# Fitting a minibinder to the PRD domain of LicT

The site on the PRD domain of LicT, a transcription antiterminator from Bacillus subtilis, posed a problem of mixed chemistry. Its helices displayed aromatic and aliphatic side chains among arginines, histidines and acids, so a binder had to cover oily surface without stranding polar groups away from water.

The target sequence: NIINITKVMQEILSIVKYHFKIEFNEESLHYYRFVTHLKFFAQRLFNGTHMESQDDFLLDTVKEKYHRAYECTKKIQTYIEREYEHKLTSDELLYLTIHIERVVKQA

The starting minibinder, of 72 residues: MKLKDLKKAAKLVLKKIKKANESKARGYLIVLYIAKYLHYGDKFDFDKREEETDTVTKEEAIKVVENFLKNV

Co-folded model of the target and the binder:
Amino acid sequence: NIINITKVMQEILSIVKYHFKIEFNEESLHYYRFVTHLKFFAQRLFNGTHMESQDDFLLDTVKEKYHRAYECTKKIQTYIEREYEHKLTSDELLYLTIHIERVVKQA
Amino acid sequence: MKLKDLKKAAKLVLKKIKKANESKARGYLIVLYIAKYLHYGDKFDFDKREEETDTVTKEEAIKVVENFLKNV
């Protein structure tokens, strides 16, 4: 429901904010795209309609290239697994990491 | 990411798009754009291409990937 979607979005934003010790530029395109992605991610989480996993080699590249963003994504994974018993798929990890990297780059 | 890995990603994406419904095909196209971003960096306008997928058909997605493979 809408309350649970908002709660997940707010907690993920908080995790990113504290991981990087930043304030978001809420007028930026990267912030808009990140929030939009988080909304769709949360909707899928509560509807049970998850993206299928793809080959892990892209995720390996992202782990190496965007290490700090990926560490933040792992914190988000821990939160989601603990609170909603959903293991993030490789595509979800990939999308989160890319969007986190892009939004913090503009902060 | 090396060019050979980008080509591998594109070939896998094409295979999956052809089997997918339109919603999943759009998702797989975005995976190609992530791979392109990992290879080309800021020279590739990821945000614009991701936004464009909101209106792409499955047939258009297939053509985008096929054209990429032909020209890379």

All structures and outcomes here were predicted by computation, and none was checked by experiment. Each variant added mutations to the template, the best binder up to that point.

## 1. Positions 16 and 31

Phenylalanine in place of Lys16, with methionine in place of Val31, was predicted to be harmless but no improvement, so the template stayed. In the binder's first helix, Phe16 lay against the target's Glu52 and Gln54, on a stretch that lysine had only brushed. In the second helix, Met31 traded the target's Gln54 for Asp91 and Tyr95. Binder Lys24 lost its salt bridge to target Glu52, perhaps offsetting the new packing.

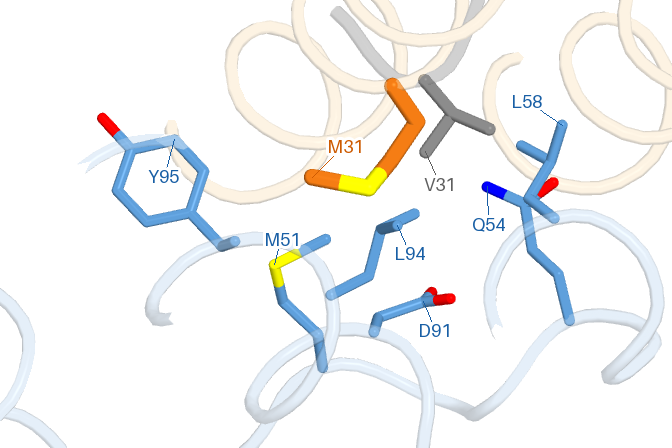
Methionine (orange) in place of Val31 (gray), with target residues including Gln54, Asp91 and Tyr95 in blue. In every panel, a dashed line is a polar contact in that particular model; the text counts only contacts that most of the models share.

## 2. Positions 28, 30, 34 and 50

This variant put asparagine in place of Tyr28, phenylalanine in place of Ile30, tyrosine in place of Ile34 and glutamine in place of Glu50. It scored below the template. Position 34 kept its partners, but position 28 lost a hydrogen bond to target Glu52, and position 30 left target Tyr95. Neutral Gln50 bonded to target His37 but could not keep the salt bridge to target Arg33. Any of these losses might have mattered.

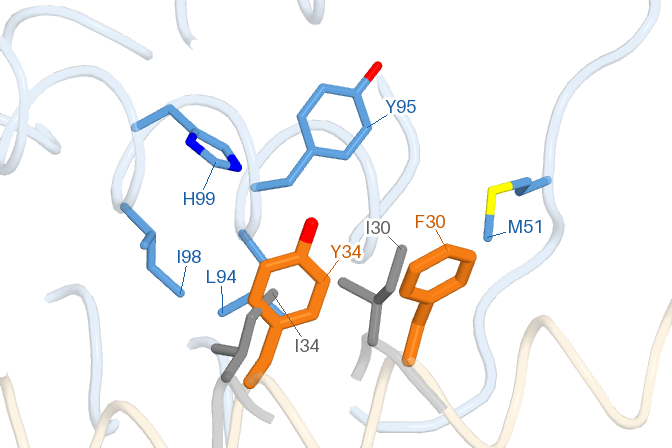
Tyrosine in place of Ile34 and phenylalanine in place of Ile30, with target Met51, Leu94, Tyr95 and Ile98.

## 3. Position 44

Valine in place of Phe44 was expected to hurt. Neither side chain at this loop position held a lasting contact with the target, yet the binder shifted on the site. The ring may have supported the binder's own shape.

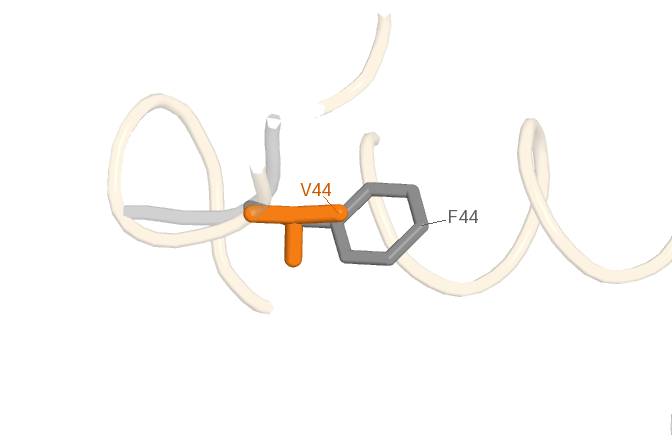
Valine in place of Phe44, with the old binder overlaid on the new pose.

## 4. Position 37

Leucine in place of Tyr37 scored slightly above the template and was carried forward. From the second helix, tyrosine had rested on target Ile98 and Arg102 and hydrogen-bonded to the arginine. The smaller leucine only grazed both, so the contacts did not explain the gain.

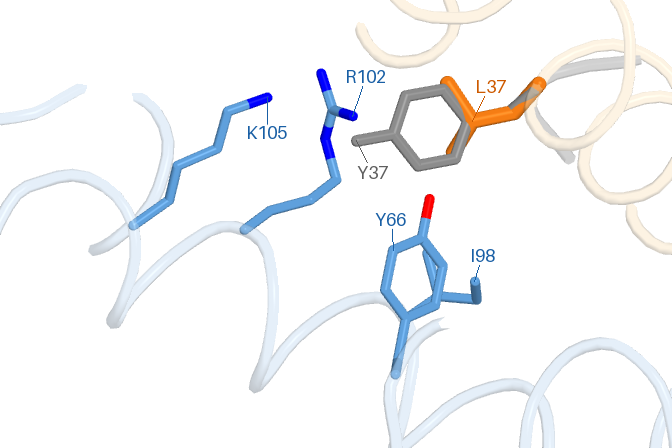
Leucine in place of Tyr37, with target Tyr66, Ile98, Arg102 and Lys105.

## 5. Position 50

With aspartate in place of Glu50, the variant scored about level with the template, which was retained. The shorter acid, in the third helix, kept the salt bridge to target Arg33 and the hydrogen bond to target Tyr95, while exchanging the target's His99 for His37. Charge seemed to matter more than reach.

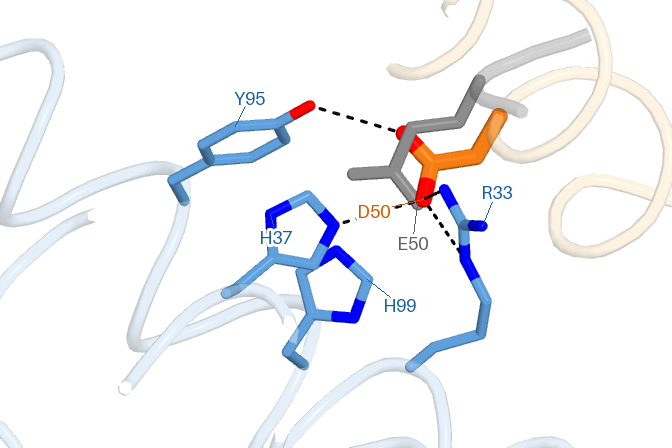
Aspartate in place of Glu50, with target Arg33, His37, Tyr95 and His99.

## 6. Positions 28 and 47

Asparagine in place of Tyr28, paired with glutamate in place of Asp47, was predicted to be helpful, and both entered the template. Position 28 made only glancing contact before and after. In the third helix, Glu47 preserved the aspartate's links to target Leu29, His30 and Arg102 and added packing against His30. Its extra methylene may have improved the fit, though neither mutation was tested alone.

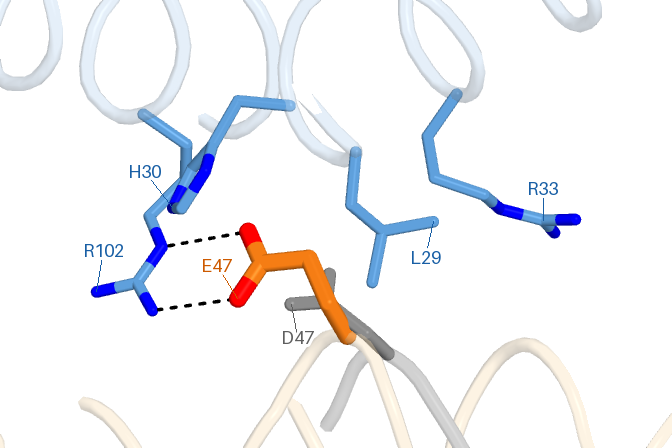
Glutamate in place of Asp47, with target Leu29, His30, Arg33 and Arg102.

## 7. Positions 12 and 28

Glutamine in place of both Leu12 and Asn28 was expected neither to help nor to hurt, and the template stood. Gln12 gave up leucine's hydrophobic packing on target Phe57, while Gln28 gained a hydrogen bond to target Asp91. The two effects may have cancelled.

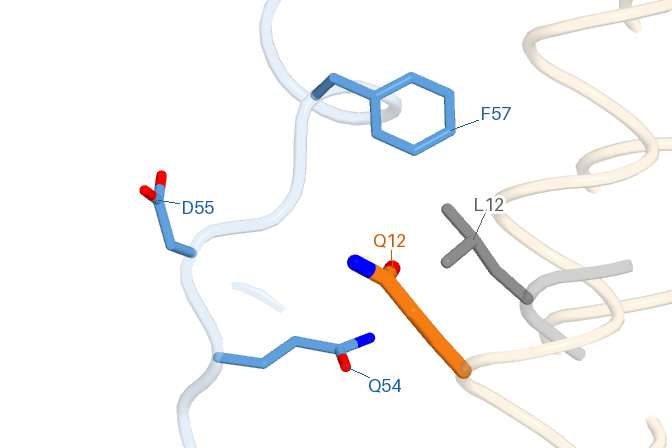
Glutamine in place of Leu12, with target Gln54, Asp55 and Phe57.

## 8. Positions 1 and 35

Tryptophan in place of Met1 and isoleucine in place of Ala35 together scored far below the template. At the binder's tip, Trp1 lay on target Phe57 and Thr61 instead of Leu58, which Ile35 still touched from the second helix. Binder Ala9 lost target Phe57, and binder Leu38 lost target Thr61, suggesting that added bulk had disturbed a close fit.

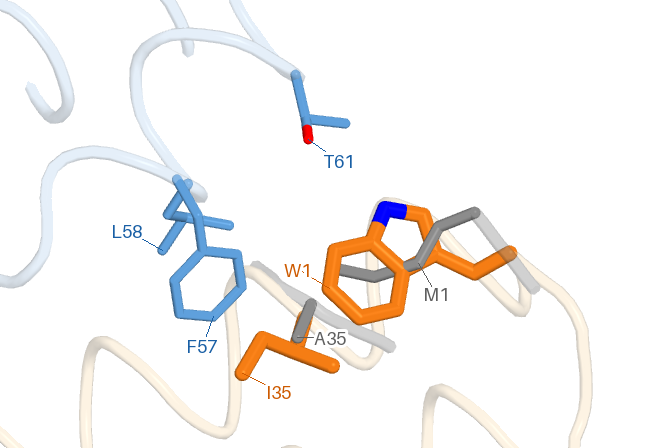
Tryptophan in place of Met1 and isoleucine in place of Ala35, with target Phe57, Leu58 and Thr61.

## 9. Positions 30 and 47

Serine in place of Ile30, with aspartate in place of Glu47, was predicted to be very harmful. Ser30 still met target Tyr95, and Asp47 kept its polar bonds but left target Leu29. Binder Leu37 and Leu38 also lost packing, so the damage may have spread along the second helix.

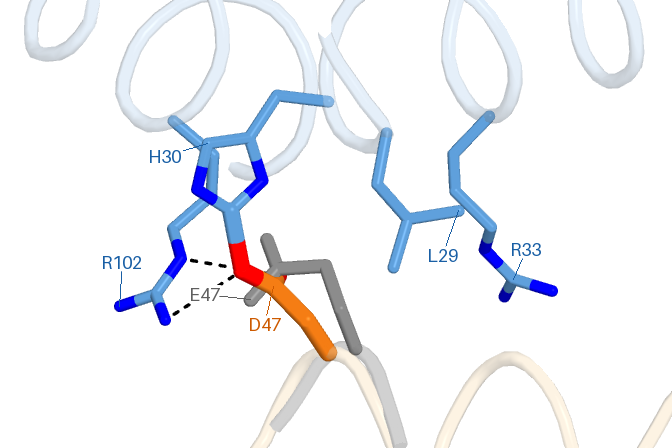
Aspartate in place of Glu47, with target Leu29, His30, Arg33 and Arg102.

## 10. Positions 8, 27, 50 and 54

Next came arginine in place of Lys8, phenylalanine in place of Gly27, aspartate in place of Glu50 and threonine in place of Asp54. The combination was expected to hurt badly. The template's Glu50 and Asp54 had both paired with target Arg33, and threonine removed one of those charges. However, the variant could not be placed reliably on the target, leaving the cause unresolved.

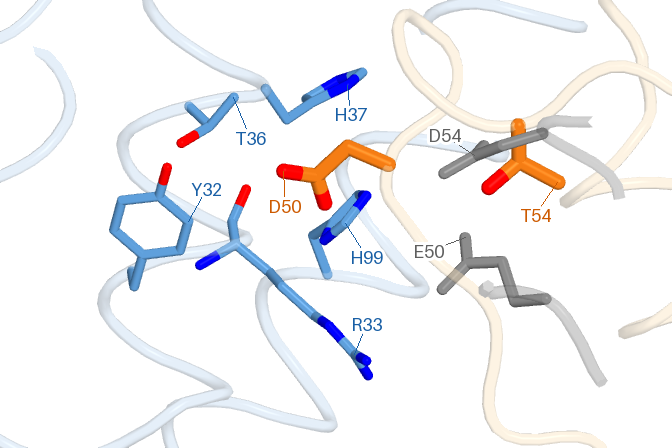
Aspartate in place of Glu50 and threonine in place of Asp54, with target Arg33 and His37 and the old binder overlaid on the new pose.

## 11. Positions 42 and 47

A variant with proline in place of Asp42 and aspartate in place of Glu47 scored below the template. Asp47 kept the glutamate's partners this time, but the loop proline forfeited salt bridges to target Arg102 and Lys105. Lost charge or a stiffer loop could have contributed, as could the shorter acid.

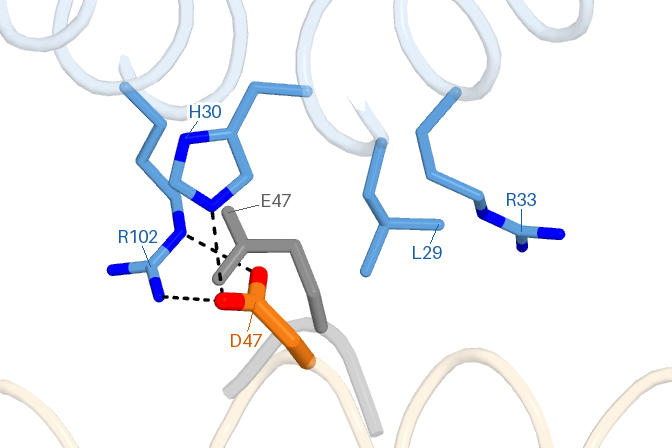
Aspartate in place of Glu47, beside target Leu29, His30, Arg33 and Arg102.

## 12. Position 8

On its own, arginine in place of Lys8 was predicted to be very harmful. The first-helix lysine had no stable target partner in the template, and the variant's placement was too uncertain to interpret. Contacts offered no explanation for this response to a charge-preserving mutation.

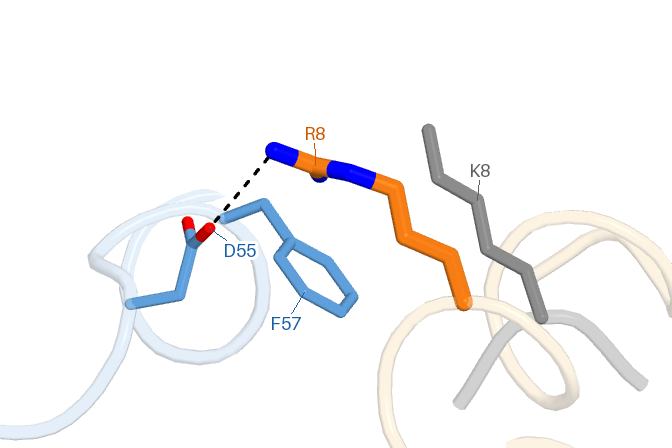
Arginine in place of Lys8, with target Asp55 and Phe57.

## 13. Positions 8, 12, 27 and 30

This variant combined arginine in place of Lys8, glutamine in place of Leu12, phenylalanine in place of Gly27 and serine in place of Ile30. It scored above the template and replaced it.

In the second helix, Gly27 had offered only a backbone hydrogen bond to target Tyr95. Phe27 kept that bond and nestled among the target's Arg44, Met51, Asp91, Glu92 and Tyr95, where even charged side chains offered carbon surface to a ring. Ser30 retained packing on target Tyr95 and added a hydrogen bond. Arg8 settled against target Phe57 as position 12 withdrew.

All four mutations had appeared in discarded variants, so context evidently mattered. Perhaps the small serine made room for the ring, but no variant isolated that pair.

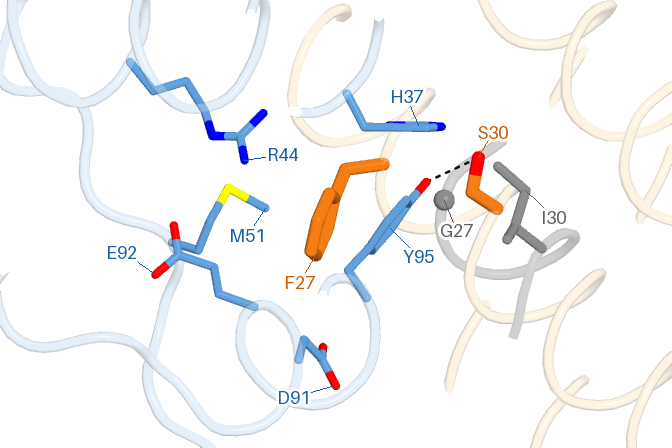
Phenylalanine in place of Gly27 and serine in place of Ile30, with target Arg44, Met51, Asp91, Glu92 and Tyr95.

## 14. Positions 19, 47, 50 and 54

Leucine in place of Lys19, aspartate in place of both Glu47 and Glu50, and threonine in place of Asp54 were together expected to hurt greatly. Position 19 stayed out of the interface. Positions 50 and 54 both lost their salt bridges to target Arg33, and a new one from Asp47 apparently did not compensate.

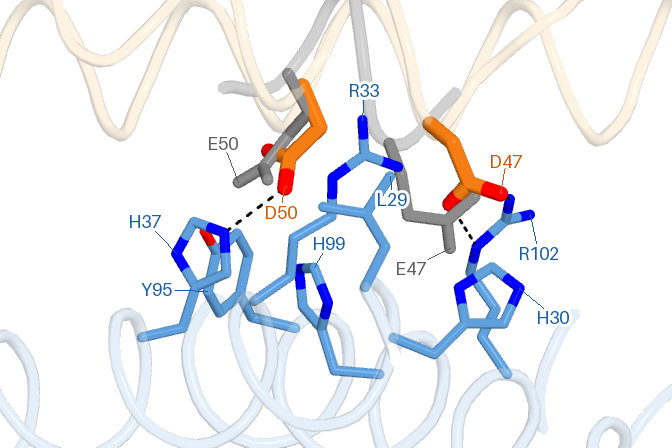
Aspartate in place of both Glu47 and Glu50, with target residues including Arg33, His37 and Arg102.

## What the predictions favored

Variant 13 was the best overall and scored far above the starting design.

Its sequence: MKLKDLKRAAKQVLKKIKKANESKARFNLSVLYIAKLLHYGDKFDFEKREEETDTVTKEEAIKVVENFLKNV

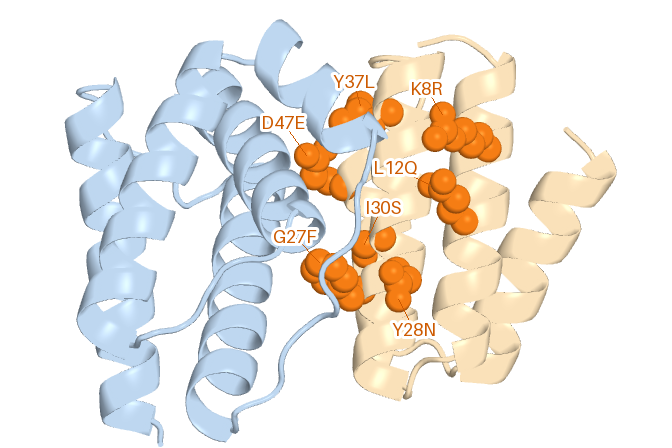
The final complex, with the target pale blue, the binder pale orange and side chains that differ from the start as orange spheres.

The predictions favored a largely hydrophobic second helix, with Ile34 on target Leu94, Tyr95 and Ile98, Ala35 on target Leu58, Leu37 on target Arg102 and Leu38 on target Val62. An aromatic ring at 27 and a small hydroxyl side chain at 30 suited the surface around target Tyr95 when introduced with binder Arg8 and Gln12.

They also favored acids opposite the target's basic residues: binder Asp42 facing Arg102 and Lys105, binder Glu47 facing Arg102, and binder Glu50 and Asp54 facing Arg33. Position 50 tolerated aspartate as a lone mutation, whereas every variant that restored aspartate at 47 scored lower, always alongside other mutations.

The changes to avoid, by these predictions, were removing those acids, enlarging positions 1 and 35 together, putting valine in place of Phe44, and introducing arginine at 8 by itself.